# Side-chain replacements in a minibinder against a bacterial PIN domain

The binder covered a largely helical surface of its target, a bacterial PIN domain-containing protein. Aromatic and aliphatic side chains formed the centre of this surface, with charged side chains and two loops around it.

Target sequence: MRVIFDANIYISAFVIPGSLAEKVILKILRENYTLFISKEIIDEILSVLSKKFDYHKEILSRTALFLTEIAEIIHSNKKINILQDEADNKIIECAILAKANMIVSGDKELLSLREYEGIRIITLREFLEST

Starting binder, 89 residues: GEAEAAREFDRELRARIRSFKKQLEGQVEEGFSAAQLEKYYRVFAGFEYFRAVRFARKNGISEEAALRVYRRVFAENAEDFERIFEAAR

Predicted complex (target, then binder):
């Protein structure tokens, strides 16, 4: 299964021990999934960690390295503008290029699409309950 | 086998911890607060927990075996990290 996480899953998992997001990452690592991430999504994660959580360059560098270890990096050259939030549009762009089966997200706007071009958009809990 | 893979993870983890301790020590000299360094420690420890789980799956060993290494190596280094945090206070 080819999977995309919205950026907030990574941020929550890295900042909040015991979170639902942490369990979502563990499921990917334990089971037969391929996780994809784009440079644009990595940049969003690092920006939030820097600005909101006061991460400095050294820990941001370790975070970036970790993301490249657990996910396959893709380079998006396609622009999609179907949602108000550009971060959400970047998630869809990545999913299309990765030929993803699903996007996992807690974001209501993204979830409201339910499906986009054959890509399912599901909650963290739905992902954890899937086999 | 499983023992050899566990020793490989042990070596990799110790190398990353050594590098991370050097980072934190440098940050003490730069005036980072103990609270910031403790936060970075929790993040780093979390990354290593995820790495242990991934390593076990990739190498076909039990997650318990990899996590046993994780817990032991962090326990062995706990006093060093406490000294670093105290130096920043």
């Amino acid at each position: 299964m080819r999977v995309i996480f919205d950026a907030n899953i990574y941020i929550s998992a890295f900042v909040i021990p015991g979170s639902l997001a942490e369990k979502v990452i563990l499921k990917i690592l334990r089971e037969n999934y391929t996780l994809f991430i784009s440079k644009e999504i990595i940049d969003e994660i690092l920006s939030v960690l820097s600005k909101k959580f006061d991460y400095h360059k050294e820990i941001l560098s370790r975070t970036a390295l970790f993301l490249t270890e657990i996910a396959e990096i893709i380079h998006s050259n396609k622009k999609i503008n179907i949602l108000q939030d550009e971060a959400d549009n970047k998630i869809i762009e990545c999913a299309i290029l990765a030929k993803a089966n699903m996007i996992v997200s807690g974001d209501k706007e993204l979830l409201s699409l339910r499906e986009y071009e054959g890509i399912r958009i599901i909650t963290l809990r739905e992902f954890l309950e899937s086999t | 086998g499983e023992a050899e893979a566990a020793r490989e993870f042990d070596r990799e983890l110790r190398a990353r911890i050594r590098s991370f301790k050097k980072q934190l020590e440098g940050q003490v000299e730069e005036g980072f607060s103990a609270a910031q360094l403790e936060k970075y420690y929790r993040v780093f420890a979390g990354f290593e927990y995820f790495r242990a789980v991934r390593f076990a799956r990739k190498n076909g060993i039990s997650e318990e075996a990899a996590l046993r290494v994780y817990r032991r190596v962090f326990a062995e280094n706990a006093e060093d990290f406490e000294r670093i945090f105290e130096a920043a206070r």

Nothing was measured in the laboratory: all structures and outcomes were computed.

Binder helix 2 lay across the target's hydrophobic patch, which included Phe14, Leu26, Leu29, Ile59 and Phe66. Helix 1 met target Glu58 and Arg62, and helix 3 reached target Arg30. Each mutant was built from and compared with the current lead, initially the starting binder. Replacements always refer to binder positions.

## 1. R57P, E63P

Binder Arg57 in helix 2 lay against target Arg30 and Glu31, while Glu63 in helix 3 formed a salt bridge with that arginine. With proline at both positions, computed binding went down. No reliable pose emerged, plausibly because proline lacks a backbone amide hydrogen and disrupts helices.

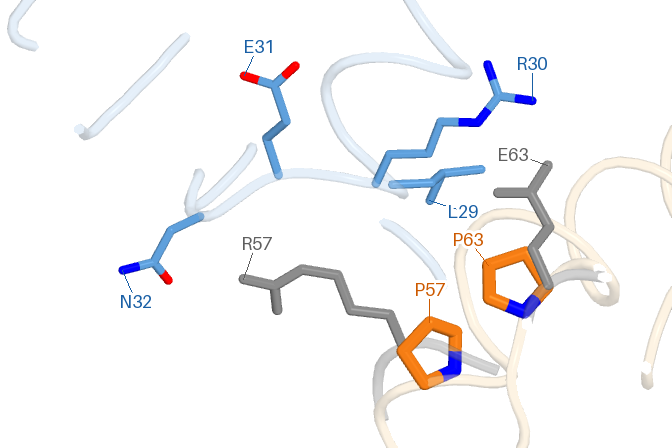
R57P and E63P laid onto the earlier pose near target Arg30 and Glu31, with old side chains gray, new ones orange and target residues blue. Throughout, dashed lines are the polar contacts of just the one model drawn; only those that persist from model to model count as bonds in the text.

## 2. R57K

Lysine replaced binder Arg57, which had also hydrogen-bonded to the backbone of target Glu31. The predicted effect was strongly positive, and this mutant became the current lead. Lys57 stayed against target Arg30 and Glu31 and bonded to Asn32, while binder Tyr40 gained a hydrogen bond to target His56. These bonds may have helped, but hardly explain so large a gain.

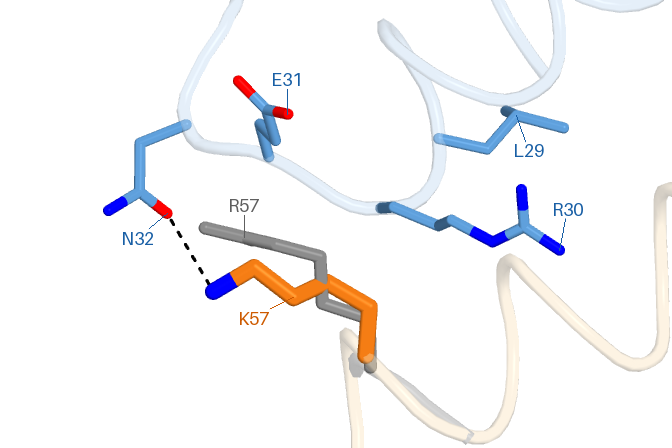
R57K beside target Arg30, Glu31 and Asn32.

## 3. R51F, V53M, R54F

Binder Arg51 and Arg54 both bonded to target Glu69, through its side chain and backbone respectively, and Val53 touched target Leu26, Leu29 and Arg30. The mutant scored below the current lead. It docked differently, with both new phenylalanines near target Val15 and the methionine on target Ile59. Removing polar anchors may have let the helix settle elsewhere.

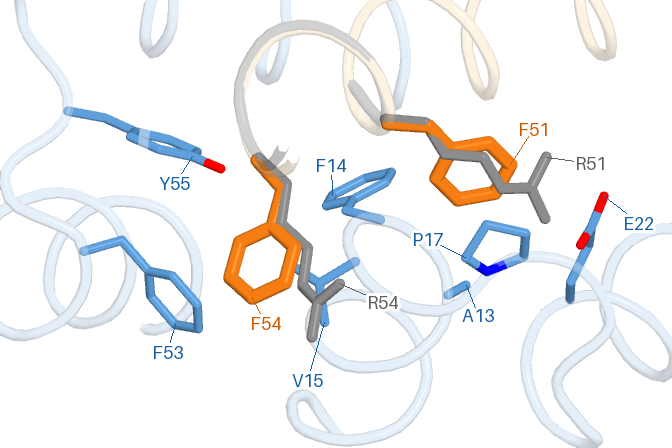
R51F and R54F near target Phe14, Val15 and Phe53, with the old binder laid onto the new pose.

## 4. F50L, K57R

Binder Phe50 sat among target Phe14, Glu22, Ile25, Leu26, Leu29 and Phe66, and Lys57 bonded to target Asn32. Computed binding was about the same, so the current lead stayed. Leu50 lost target Phe14 and Glu22, and Arg57 bonded to the backbone of target Arg30. Given lysine's earlier advantage, leucine may have offset the return of arginine, although it was not tested alone.

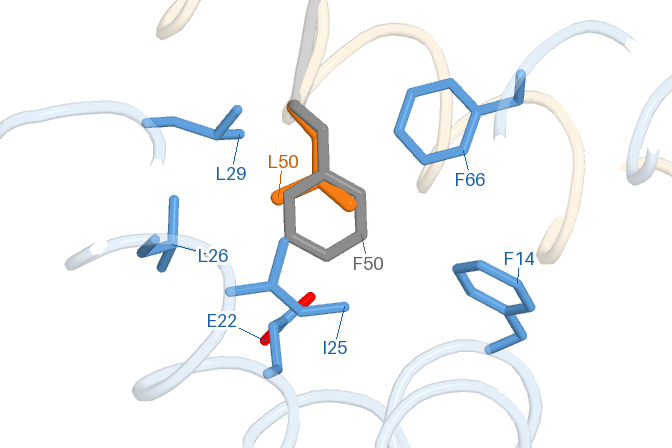
F50L among target Phe14, Ile25, Leu26, Leu29 and Phe66.

## 5. S19K, V43L

Binder Ser19 hydrogen-bonded to target Arg62, and Val43 rested on target Tyr55 and Ile59. The pair of replacements had a negative predicted effect. Leu43 reached target Phe14, but binder Phe50 lost that contact, and Lys19 only grazed target Arg62. Trading hydrogen bonds for a positive charge near arginine may have contributed.

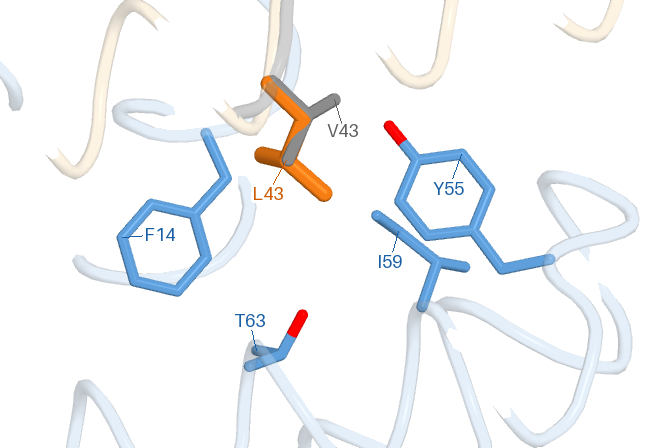
V43L with target Phe14, Tyr55 and Ile59.

## 6. Q36L, F47I, R54N

Binder Gln36 and Arg54 bonded to the target backbone at Asp54 and Glu69, respectively. Between them, Phe47 contacted target Phe14, Arg62, Thr63 and Phe66. Computed binding fell sharply. In an altered pose, Leu36 had no stable partner, Ile47 met target Glu22 and Phe66, and Asn54 bonded to target Phe14 and Tyr55. Losing several anchors together probably displaced the helix.

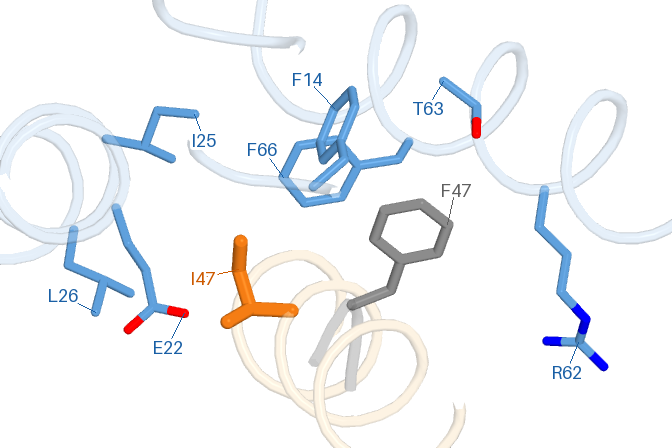
F47I with target Phe14, Glu22, Arg62 and Phe66.

## 7. F47L

Only binder Phe47 changed, giving up the ring that spanned target Phe14, Arg62, Thr63 and Phe66. This mutant was predicted to bind far more weakly. The pose shifted again, leaving Leu47 on target Glu22, Leu26 and Phe66. With these neighbours, leucine apparently filled too little space to hold the helix in place.

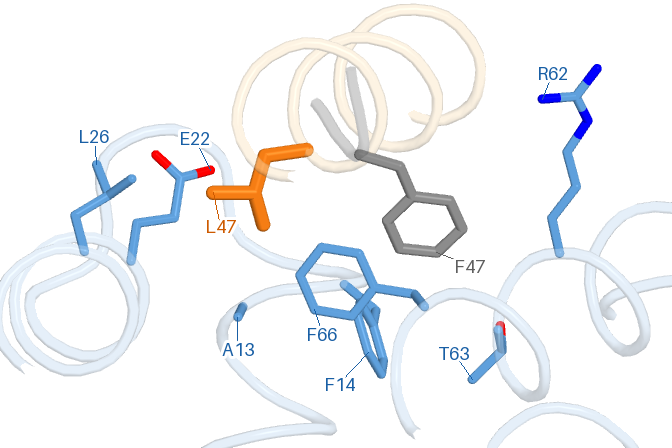
F47L with target Phe14, Glu22, Leu26 and Phe66.

## 8. F47V

Valine, small and β-branched, replaced the same binder ring at the centre of the hydrophobic patch. It scored far below the current lead. Val47 retained target Phe14 and Phe66 but reached neither Arg62 nor Thr63, suggesting that coverage of that part of the target helix mattered.

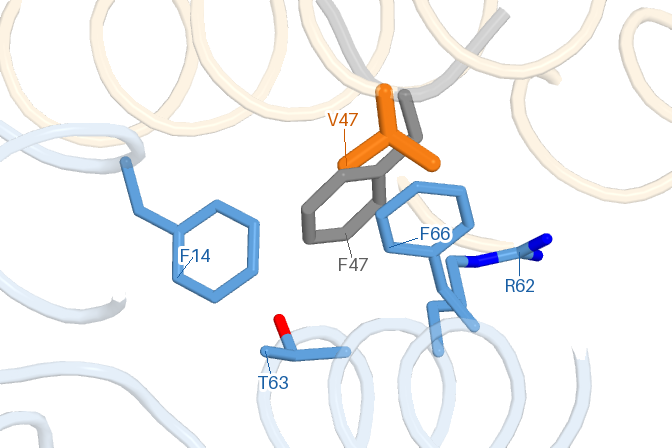
F47V with target Phe14, Arg62, Thr63 and Phe66.

## 9. F32D, F47S, K58E

Binder loop residue Phe32 leaned on target His56, Phe47 occupied the central patch, and Lys58 had no lasting target contact. The predicted effect was strongly negative. Ser47 touched only target Phe66, Asp32 approached the like-charged target Glu58, and binder Glu58 remained unengaged. Lost hydrophobic burial and added repulsion were both plausible causes.

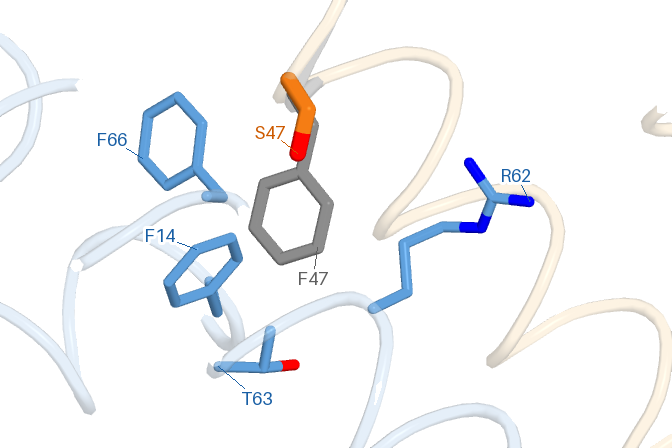
F47S with target Phe14, Arg62, Thr63 and Phe66.

## 10. F20L, Y40K

Binder Phe20 lay along target Arg62, while Tyr40 hydrogen-bonded to target His56 and touched Ile59. Computed binding went down steeply, and the binder could not be placed with confidence. Removing both rings may have loosened this end of the interface, but there were no dependable contacts to support that explanation.

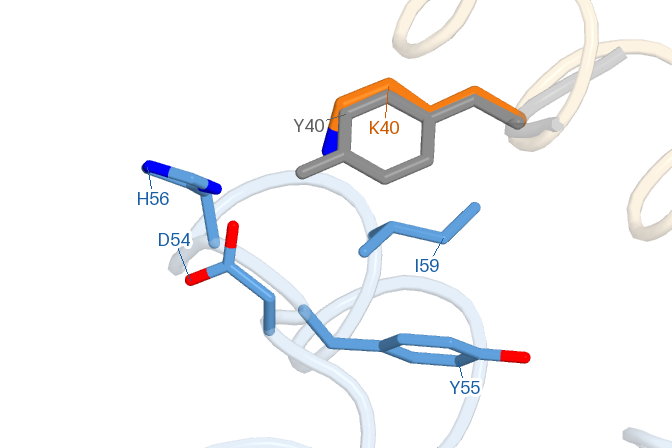
Y40K laid onto the earlier pose beside target Tyr55, His56 and Ile59.

## 11. R16E, Q27N, R51Q

Binder Arg16 brushed target Arg62, Gln27 hydrogen-bonded to target Glu58, and Arg51 paired with target Glu69. Weaker binding was predicted for the mutant. Glu16 gained a salt bridge to target Arg62, but Asn27 scarcely reached its partner, and Gln51 replaced a salt bridge with a hydrogen bond. The losses seemingly outweighed the new charge pair.

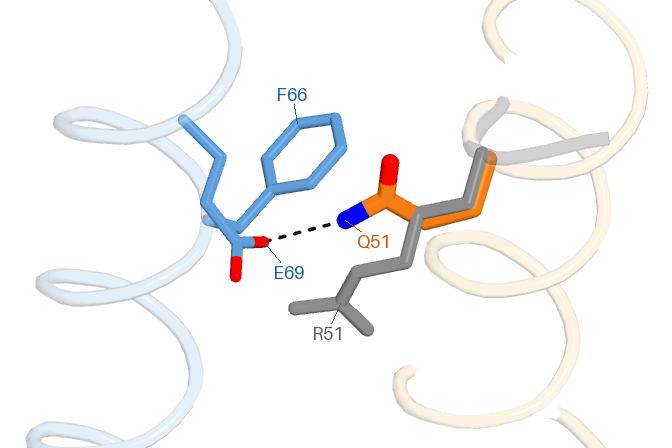
R51Q beside target Phe66 and Glu69.

## 12. S19D

Aspartate replaced binder Ser19, which held target Arg62 through backbone and side-chain hydrogen bonds. The mutant scored about level with the current lead and was not kept. Asp19 formed a salt bridge with the same arginine, apparently an even exchange.

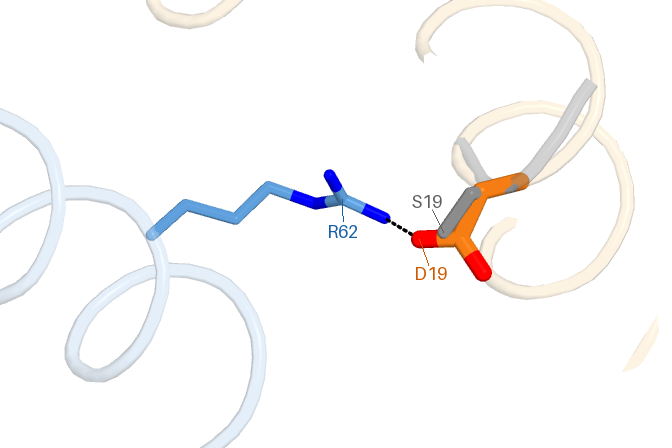
S19D beside target Arg62.

## 13. V43Y, F47L, F50M

Binder Val43, Phe47 and Phe50 formed a ridge on helix 2, running from target Tyr55 and Ile59 across Phe14 and Phe66 to Leu29. Computed binding went up, and all three replacements were carried forward.

Tyr43 kept valine's contacts, added target Phe14 and hydrogen-bonded to target Thr63. Leu47 lay on target Phe14 and Phe66, and the flexible Met50 reached target Ala13. F47L had been very costly alone, so its neighbours evidently compensated. Tyrosine may have taken over the space beside target Thr63, although its contribution was not separated from methionine's.

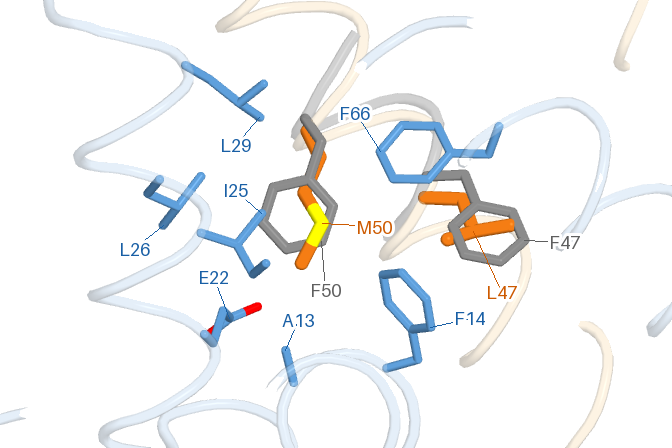
F50M and F47L among target Ala13, Phe14, Ile25, Leu29 and Phe66.

## 14. Y43R, L47F, R54M

Binder Tyr43 and Leu47 shared target Phe14, and Arg54 touched target Leu29 and Ile70 while bonding to the Glu69 backbone. The mutant scored far below the current lead. Phe47 reached target Thr63, but Arg43 moved to target Val15, Met54 lacked the backbone bond, and helix 1 lost contacts. Arginine probably suited tyrosine's largely nonpolar site poorly, though the missing bond could also have mattered.

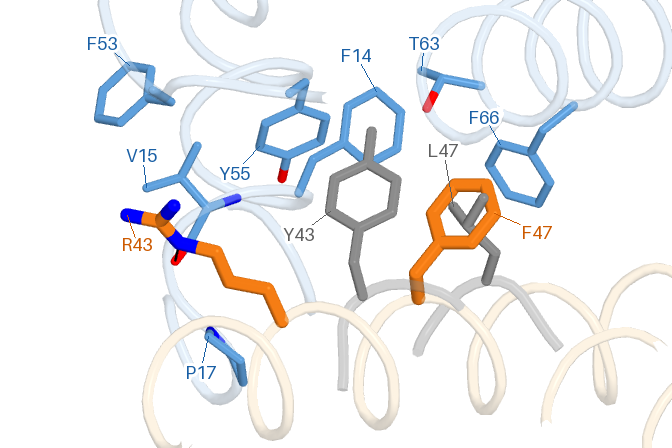
Y43R and L47F with target Phe14, Val15, Thr63 and Phe66.

## 15. F20I, Y40D

Binder Phe20 rested on target Arg62, and Tyr40 contacted target Tyr55, Ile59 and the Asp54 backbone. Predicted to bind more tightly, this mutant became the current lead. Ile20 kept target Arg62, and Asp40 kept only target Ile59. Binder Gln36, Tyr43 and Leu47 gained contacts with target Asp54, Leu49 and Arg62, respectively, so the smaller side chains may have let their neighbours sit closer.

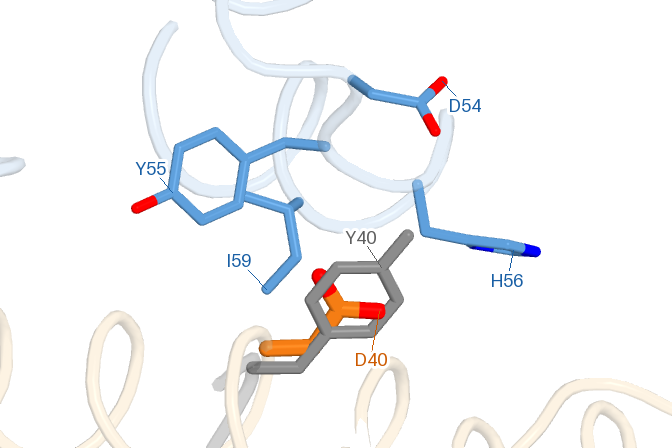
Y40D beside target Asp54, Tyr55 and Ile59.

## 16. F32S, L47R

Binder Phe32 touched target His56, and Leu47 met target Phe14, Arg62 and Phe66. The predicted effect was neutral, and neither replacement was retained. Ser32 made no lasting contact, but binder Glu30 bonded to target His56. Arg47 lay against both target phenylalanines and bonded to the Phe14 backbone, its aliphatic stem perhaps standing in for leucine.

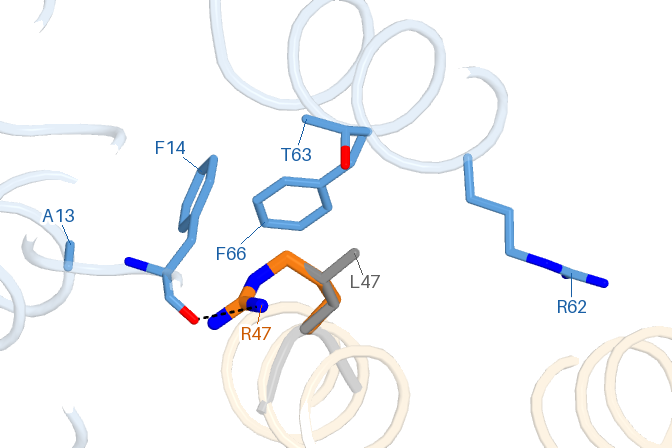
L47R with target Phe14, Arg62 and Phe66.

## 17. S19T

Threonine replaced binder Ser19, a hydrogen-bonding partner of target Arg62. Computed binding was essentially unchanged, and serine stayed. Thr19 made the same bonds, suggesting that the added methyl group mattered little.

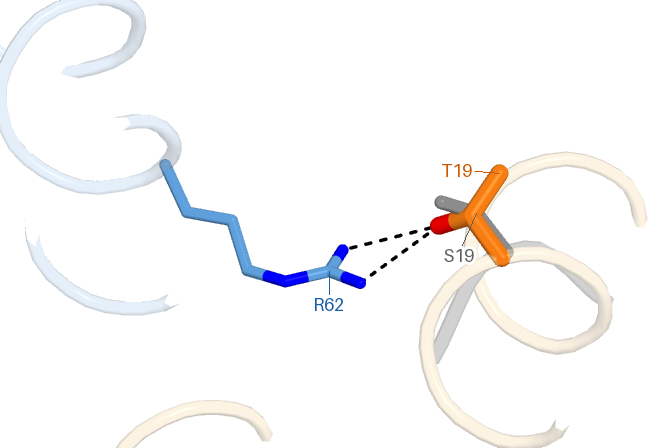
S19T beside target Arg62.

## 18. D40L, R54Y

Binder Asp40 touched target Ile59, and Arg54 lay on target Leu29 and Glu69, bonding to the latter's backbone. Much weaker binding was predicted. Leu40 added target Tyr55 and Tyr54 kept the backbone bond, but binder Ile20, Gln27 and Gln36 lost contacts. Either the loss of positive charge near target Glu69 or repacking around Leu40 could have been responsible.

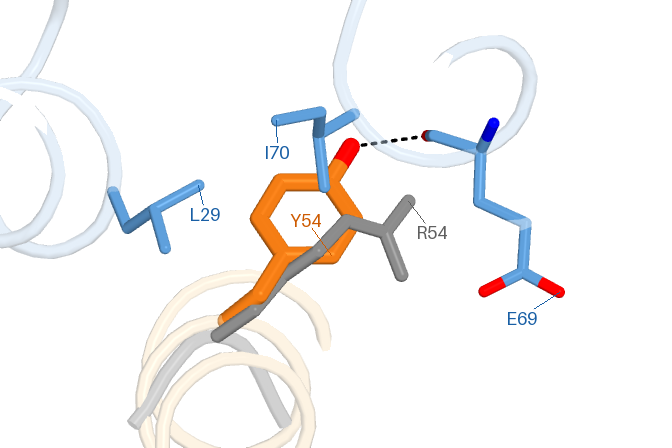
R54Y with target Leu29, Glu69 and Ile70.

## The final design

Mutant 15 was the best overall, carrying F20I, Y40D, V43Y, F47L, F50M and R57K. It scored far above the starting binder, and its interface was predicted with confidence.

Final sequence: GEAEAAREFDRELRARIRSIKKQLEGQVEEGFSAAQLEKDYRYFAGLEYMRAVRFAKKNGISEEAALRVYRRVFAENAEDFERIFEAAR

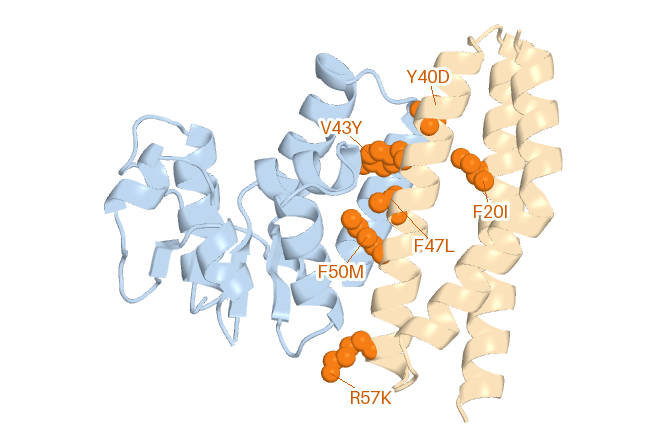
The final complex, with the target pale blue, the binder pale orange and side chains that differ from the start as orange spheres.

## What the predictions favored

The predictions favored a hydrophobic ridge at binder positions 43, 47 and 50, fitted as a unit over target Phe14 and Phe66. Tyrosine, leucine and methionine made the best combination, with tyrosine also bonding to target Thr63. Shrinking Phe47 without reshaping these neighbours was consistently very costly.

At the rim, the favored binder had Lys57 near target Asn32, Arg51 and Arg54 at target Glu69, and Glu63 opposite target Arg30. Facing target Arg62, serine, threonine and aspartate served about equally at position 19. Ile20 and Asp40 were favored as a pair.

The predictions argued against prolines in the contacting helices, lysine at position 19 or 40, and removal of Arg51 or Arg54, although each of these cautions came from mutants with several replacements.